Peptidase M22 (glycoprotease YdiC) from the unclassified Microgenomates group poses a mixed chemical problem: a binder must cover nonpolar side chains on its helices without stranding the polar groups and loop backbone around them. Here the binder was an antibody Fv.

Target sequence: MRLYIDTSSNLSTTVSLGRKTLEIDTKESHSQVVIQSINKLLGHTPKNLSKLSEVRVNVGPGSFTGLRVGVAIANTLGFVLGIKVNGKKLLNSPPIEPKYQ

Starting Fv: VH: DVQLQESGPSLVKPSQTLSLTCSVTGDSIDKPNVSWIRKFPGNRLEYMGFVEKNGKWYYNPSLKSRISITRDTSKNQYYLDLNSVTTEDTATYYCANYPSAYWGQGTLVTVSA VL: DIVLTQSPATLSVTPGNSVSLSCRASQSLGFFLHWYQQKSHESPRLLIKYAAELQSGIPSRFSGSGSGTDFTLSINSVETEDFGMYFCQQVMPRHFTFGGGTKLEIK

Computed backbone of the complex, before any changes:
Amino acid sequence: MRLYIDTSSNLSTTVSLGRKTLEIDTKESHSQVVIQSINKLLGHTPKNLSKLSEVRVNVGPGSFTGLRVGVAIANTLGFVLGIKVNGKKLLNSPPIEPKYQ
Amino acid sequence: DVQLQESGPSLVKPSQTLSLTCSVTGDSIDKPNVSWIRKFPGNRLEYMGFVEKNGKWYYNPSLKSRISITRDTSKNQYYLDLNSVTTEDTATYYCANYPSAYWGQGTLVTVSA
Amino acid sequence: DIVLTQSPATLSVTPGNSVSLSCRASQSLGFFLHWYQQKSHESPRLLIKYAAELQSGIPSRFSGSGSGTDFTLSINSVETEDFGMYFCQQVMPRHFTFGGGTKLEIK
Repeated sequence: MRLYIDTSSNLSTTVSLGRKTLEIDTKESHSQVVIQSINKLLGHTPKNLSKLSEVRVNVGPGSFTGLRVGVAIANTLGFVLGIKVNGKKLLNSPPIEPKYQ
Repeated sequence: DVQLQESGPSLVKPSQTLSLTCSVTGDSIDKPNVSWIRKFPGNRLEYMGFVEKNGKWYYNPSLKSRISITRDTSKNQYYLDLNSVTTEDTATYYCANYPSAYWGQGTLVTVSA
Repeated sequence: DIVLTQSPATLSVTPGNSVSLSCRASQSLGFFLHWYQQKSHESPRLLIKYAAELQSGIPSRFSGSGSGTDFTLSINSVETEDFGMYFCQQVMPRHFTFGGGTKLEIK
């Protein structure tokens, strides 16, 4: 399964797991919205965490602050779960960086 | 299995640099990334930082001005340097692998005049 | 700046009885919380990953539950080897903060 994270907008946060997508207005911090969305998409159980094989994250263009949050969460997931982020295994490569433009 | 062993001085004077080595052996050696964690008197644990294969990854913000974590992959050794120590840095220092399944024995470091 | 609050600070139990240890986070962690055990004169060992996933080699009397801000480590039928310190750790977002610990001791 592939997780997708997009925090490029200050107005909303998008998180997808496979074909299921949540788009949430950013009333709280981006990080809390992303974490809560992951929990909801997993059906409120960690049983499917081990089935994640990759995280994809939008690196830009977009909100500088929003991009940094999404990229930080994606890199942390890659580290903690030992999975690829944007096609790269982070234990063997530098962290993913946002594109600043 | 992976085995980790901390080594270094047990006594350091205030204002000096605390330098520790973590030696890693075992069959996961091509992938090991090492975290440093310390346990204060009173049983409080603190995550200090993590180094990945190609350089530093993360330092605890409370330590970032004083800490350096490095490695020598040819020797399978990971190094912790903590500058300008005070008596509040007295703790048992551990190294652990990712995802912290294997921990070293720990080494007690006392900072005292 | 996530704070993990473990309660109780000390829990006395007679072997054979069951206990629950609490870890509460100041912000939602989702499932991203680990539990560790540290016996006297030993290094910490990982018990539970991601709130509920039992680490390989850990007895099935240990279990974890919860998500978000409230997490529980349960020990069914405590054995004498289980006495010691128990710590929770957040692993999302960054900083990997530990809770203050719960001491499990013989009653």

All structures were computed, and each replacement's effect was inferred from a model's assessment of the interface, not measured. Numbering is sequential along each chain rather than by an antibody scheme, and binder residues are marked VH or VL.

At the start, VH Phe50, VH Tyr98 and VL Phe96 surrounded target Phe79, while VL Phe31, Phe32, Tyr50 and Met92 covered the neighbouring surface.

## Mutant 1: VL 31

For binding to the target, changing VL phenylalanine 31 to tyrosine was predicted to be very harmful. The CDR-L1 phenylalanine had rested against target Asn39, Thr45, Pro46 and Leu49, whereas the mutant could not be placed reliably. The added hydroxyl may have been costly to bury there.

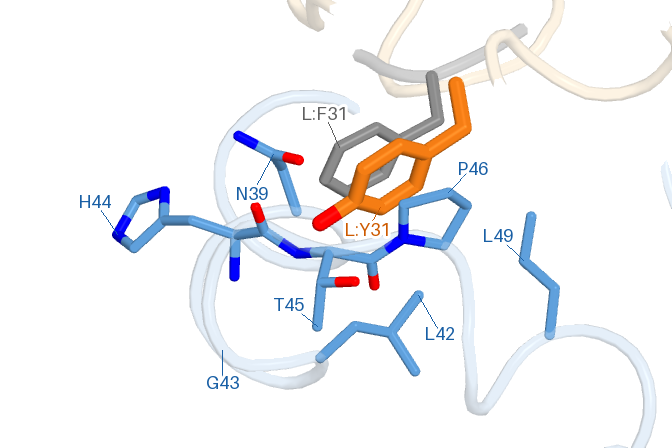
VL phenylalanine 31 (gray) to tyrosine (orange), overlaid on the earlier pose, with target Asn39, Thr45, Pro46 and Leu49 in blue. Dashes in these pictures mark polar contacts in a single prediction; the text follows the consensus of the predictions, so the two can differ.

## Mutant 2: VH 50 and VL 52

What changing VH phenylalanine 50 to leucine and VL alanine 52 to phenylalanine did to predicted binding was weaken it greatly. VH Phe50 had packed against target Phe79, and VL Ala52 had grazed target Pro46. No dependable complex emerged. Losing one ring or crowding in another could each have been responsible.

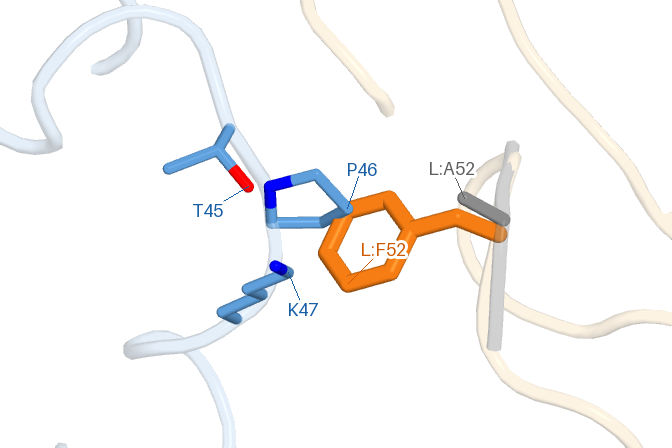
VL alanine 52 to phenylalanine, overlaid on the earlier pose beside target Thr45, Pro46 and Lys47.

## Mutant 3: VL 31

According to the model, changing VL phenylalanine 31 to methionine likely diminished binding severely. The ring had lain along target Thr45 and Pro46, but the mutant's placement was uncertain. Methionine is nonpolar yet flexible, so this surface may favor a flat, rigid partner.

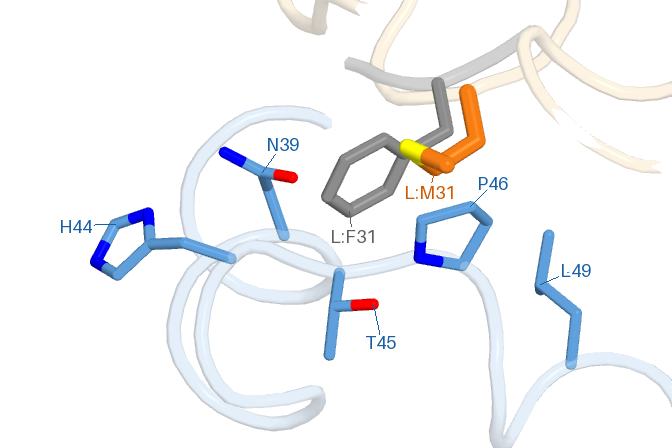
VL phenylalanine 31 to methionine, overlaid on the earlier pose beside target Asn39, Thr45 and Pro46.

## Mutant 4: VH 33

For modelled binding, changing VH asparagine 33 to aspartate was highly damaging. This CDR-H1 residue had only brushed target Leu91, and the mutant gave no trustworthy arrangement. So slight a contact explained little, although a charge beside nonpolar surface may have been unfavorable.

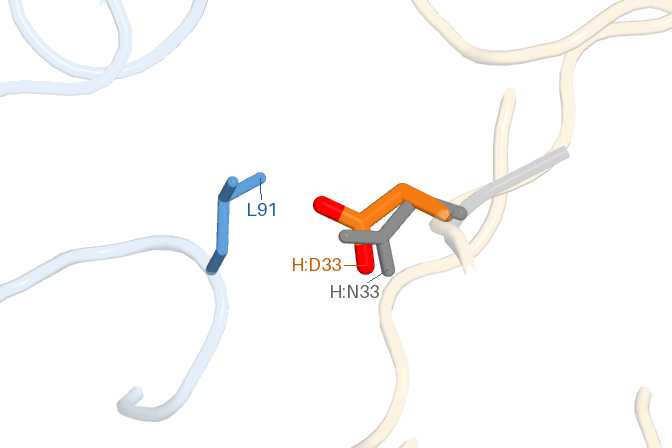
VH asparagine 33 to aspartate, overlaid on the earlier pose beside target Leu91.

## Mutant 5: VH 56 and VL 92

Changing VH lysine 56 to tyrosine and VL methionine 92 to leucine strengthened predicted binding. In CDR-H2, the lysine had lacked a stable partner, whereas the tyrosine met target Pro95, a pairing that suits aromatic rings. In CDR-L3, leucine kept methionine's contacts with target Thr76 and Leu77 but gave up Ile35 and Ile73.

Elsewhere, VL Pro93 took over target Ile35, VH Asn54 gained hydrogen bonds to the backbone of target Leu90 and Ser93, and VL Val91 lost its packing against target Val80. Neither replacement could be credited alone, and both entered the current lead.

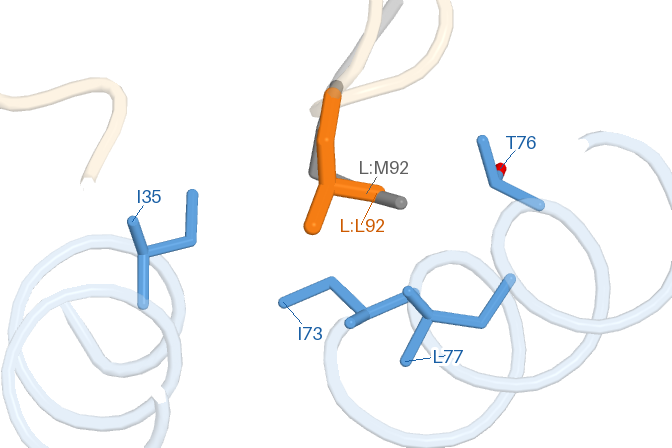
VL methionine 92 to leucine, with target Ile35, Ile73, Thr76 and Leu77.

## Mutant 6: VL 91

The model indicated that changing VL valine 91 to lysine likely reduced binding sharply. The valine had lightly touched target Thr76 and Val80, and with lysine no convincing complex formed. A long, charged side chain probably fitted poorly in these largely nonpolar surroundings.

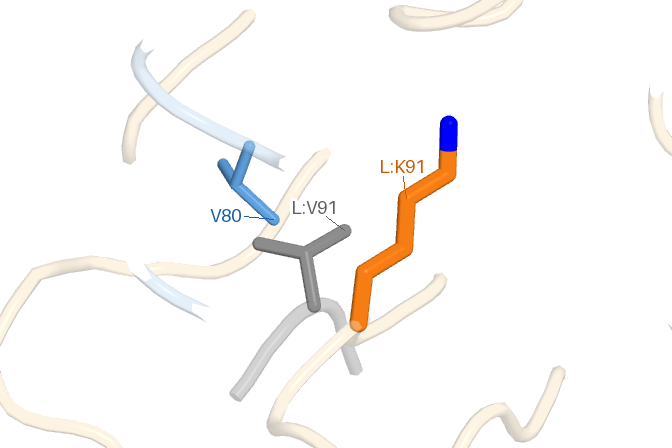
VL valine 91 to lysine, overlaid on the earlier pose beside target Val80.

## Mutant 7: VH 50 and 98

For computed binding, changing VH phenylalanine 50 to methionine and VH tyrosine 98 to aspartate was very harmful. Methionine still reached target Phe79, but aspartate kept none of the tyrosine's packing against target Phe79 and Val80. That lost cover was a plausible cause, although the replacements were not separated.

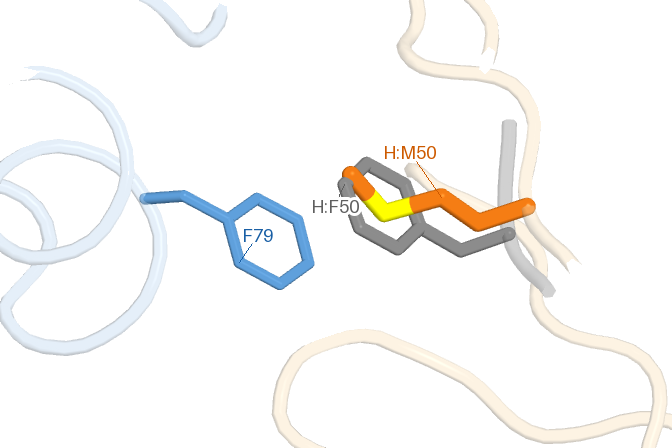
VH phenylalanine 50 to methionine, with target Phe79.

## Mutant 8: VH 99

What changing VH proline 99 to arginine did to modelled binding was strengthen it. The CDR-H3 proline had made no consistent contact. Arginine hydrogen-bonded to the backbone of target Phe79 and lay against Val80, with which VL Val91 also regained packing. Its long stem and terminal donors probably suited this helix end, where nonpolar surface adjoins backbone carbonyls. This mutant became the current lead.

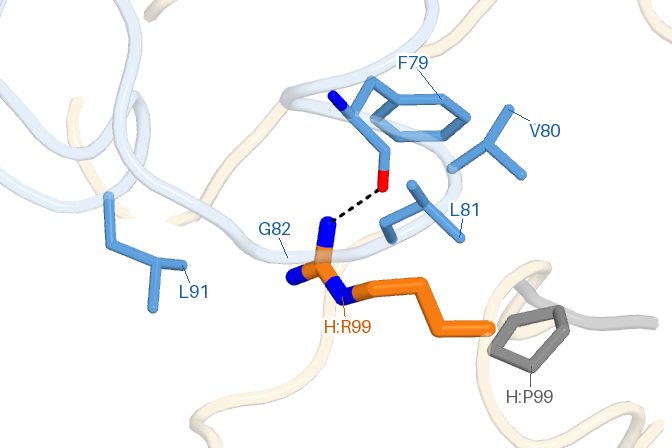
VH proline 99 to arginine, with target Phe79, Val80 and Gly82.

## Mutant 9: VH 52 and VL 30

By the model's account, changing VH glutamate 52 to asparagine and VL glycine 30 to leucine likely diminished binding greatly. The glutamate had leaned on target Phe79, and the glycine had skimmed target Ile35 and Asn39. The mutant lacked a reliable structure, and this pair alone could not apportion the loss.

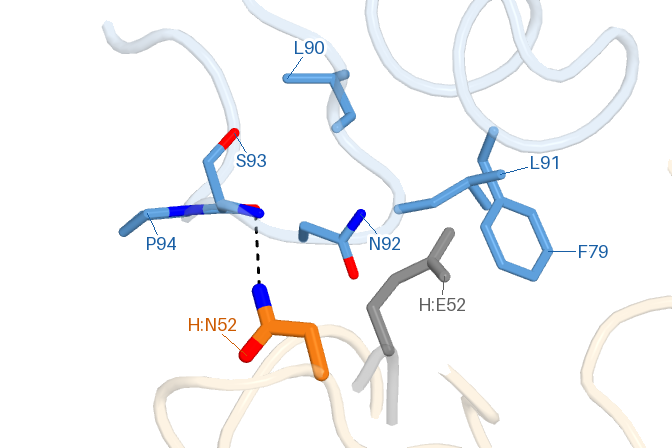
VH glutamate 52 to asparagine, with target Phe79, Leu90 and Ser93.

## Mutant 10: VL 30

For predicted binding, changing only VL glycine 30 to leucine was severely detrimental. Again the Fv found no well-defined position, so this replacement sufficed for a loss like the preceding one. Space beside target Ile35 and Asn39 may have been tight, or CDR-L1 may have needed glycine's backbone freedom.

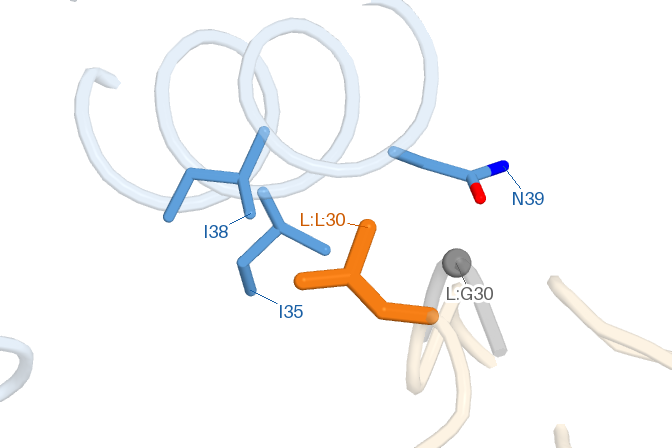
VL glycine 30 to leucine, with target Ile35, Ile38 and Asn39.

## Mutant 11: VH 53 and 54

The computed effect of changing VH lysine 53 to glycine and VH asparagine 54 to serine was to strengthen binding. Glycine just reached target Leu91, where lysine had made no lasting contact. Serine retained asparagine's hydrogen bonds to the backbone of target Leu90 and Ser93, added a backbone-to-backbone bond with Leu91, and extended its packing from Leu91 to Asn92 and Ser93.

VH Glu52 also gained contact with target Leu90, and VH Arg99 with target Gly82. Together, the smaller residues may have let the two loops settle closer. Both were carried into the current lead.

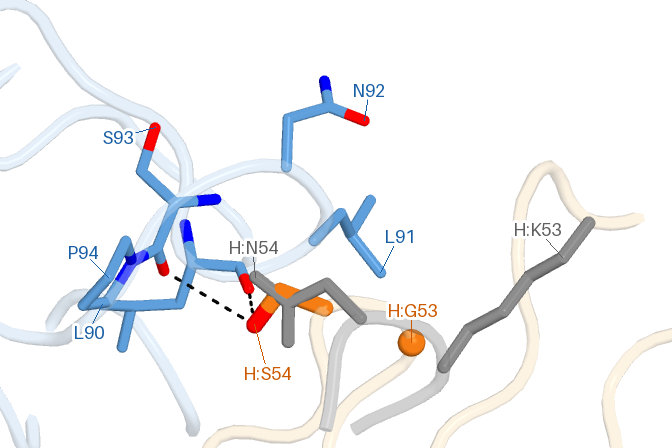
VH lysine 53 to glycine and asparagine 54 to serine, with target Leu90 through Pro94.

## Mutant 12: VH 52 and VL 31

From what the model showed, changing VH glutamate 52 to asparagine and VL phenylalanine 31 to tyrosine likely impaired binding greatly. Asparagine exchanged packing against target Phe79 and Leu90 for hydrogen bonds to the backbone of Leu90 and Ser93. Tyrosine bonded to the backbone of target Gly43 and Thr45 but left His44. VH Ser54 lost its bonds to target Leu90 and Leu91, the latter passing to VH Gly53. The new bonds apparently did not repay the losses.

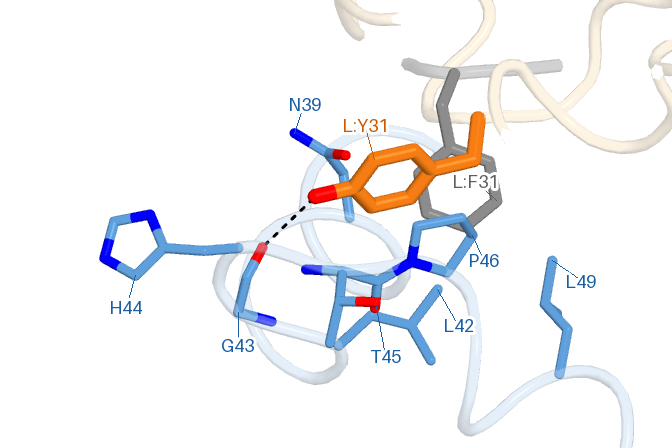
VL phenylalanine 31 to tyrosine, with target Gly43, His44 and Thr45.

## Mutant 13: VH 52

For binding, changing only VH glutamate 52 to asparagine was predicted to be harmful. Asparagine again bonded to the backbone of target Leu90 and Ser93, and packed against Leu91 instead of Phe79 and Leu90. VH Gly53 again took the target Leu91 bond from VH Ser54, while target Leu90 lost its bond to VH Ser54 and its packing with VH Tyr56. Asparagine seemingly competed for backbone that was already satisfied.

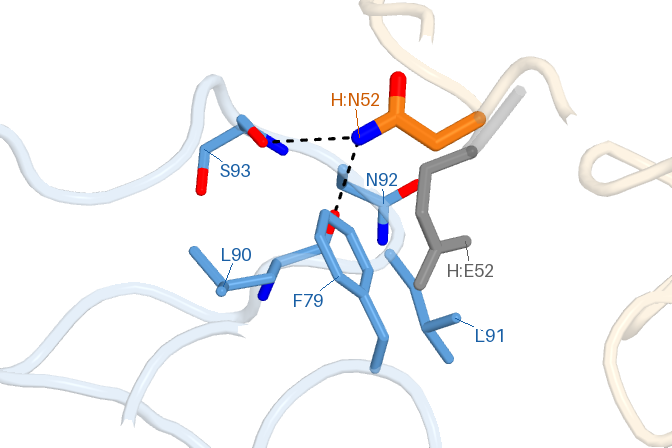
VH glutamate 52 to asparagine, with target Phe79 and Leu90 through Ser93.

## Mutant 14: VL 31 and 52

Changing VL phenylalanine 31 to tyrosine and VL alanine 52 to aspartate weakened expected binding drastically. The phenylalanine had covered target Asn39, Leu42, His44, Thr45 and Pro46, while the CDR-L2 alanine had no regular partner. The resulting complex was too uncertain for contacts to explain the loss.

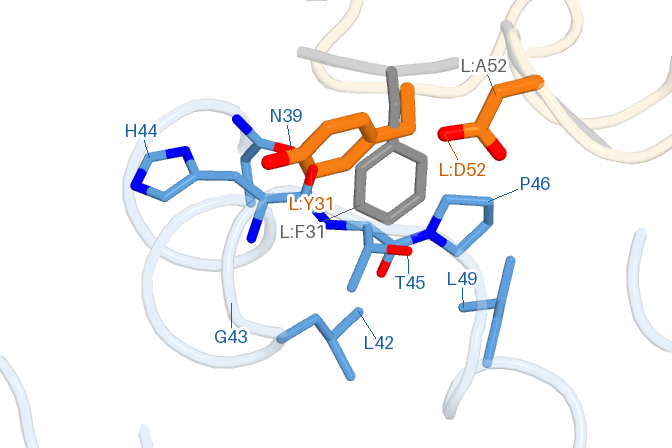
VL phenylalanine 31 to tyrosine and alanine 52 to aspartate, overlaid on the earlier pose near target Asn39, Thr45 and Pro46.

## Mutant 15: VL 31

In the model, changing only VL phenylalanine 31 to tyrosine likely diminished binding. Tyrosine bonded to the backbone of target His44 and Thr45 but left Leu42, and VL Tyr50 lost target Pro46. New packing of VL Gln27 with target Gln32 and VL Phe32 with target Leu49 did not compensate. Accommodating the hydroxyl may have disturbed the fit. The loss was milder than in mutants 12 and 14, suggesting that their accompanying replacements added harm.

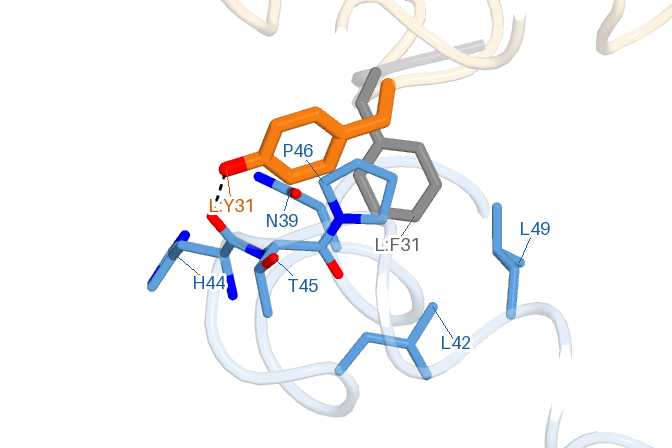
VL phenylalanine 31 to tyrosine, with target Leu42, His44, Thr45 and Pro46.

## The final design

Mutant 11 was the best overall, with a confidently modelled interface and far better predicted binding than the start. It carried VH Gly53, Ser54, Tyr56 and Arg99, together with VL Leu92.

Final Fv: VH: DVQLQESGPSLVKPSQTLSLTCSVTGDSIDKPNVSWIRKFPGNRLEYMGFVEGSGYWYYNPSLKSRISITRDTSKNQYYLDLNSVTTEDTATYYCANYRSAYWGQGTLVTVSA VL: DIVLTQSPATLSVTPGNSVSLSCRASQSLGFFLHWYQQKSHESPRLLIKYAAELQSGIPSRFSGSGSGTDFTLSINSVETEDFGMYFCQQVLPRHFTFGGGTKLEIK

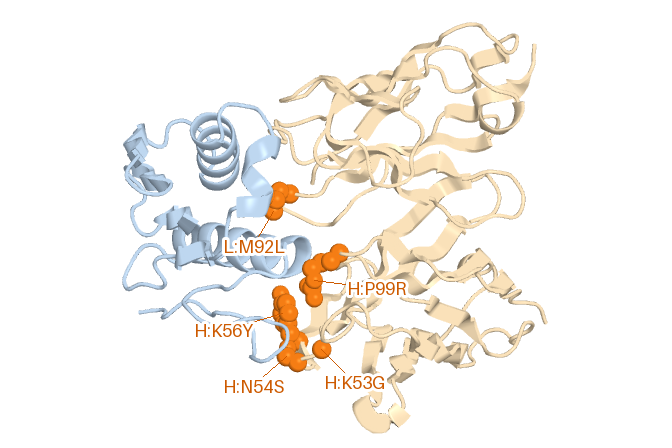
The final complex, with the target pale blue, the binder pale orange and side chains differing from the start as orange spheres.

The predictions favored aromatic cover around target Phe79 and Val80, supplied by VH Phe50 and Tyr98 and VL Tyr50 and Phe96, with VH Arg99 reaching the backbone. They preferred phenylalanine at VL 31, glycine at VL 30 and aliphatic side chains at VL 91 and 92. Along the target loop from Leu90 to Pro95, they favored VH Glu52, small residues at VH 53 and 54, and a ring at VH 56, although the gains there came from paired replacements.

They disfavored new charge at VH 33 or VL 91, bulk at VL 30, tyrosine or methionine at VL 31, and the pairs that removed rings beside target Phe79. Extra hydrogen bonds brought no predicted benefit where they displaced existing packing.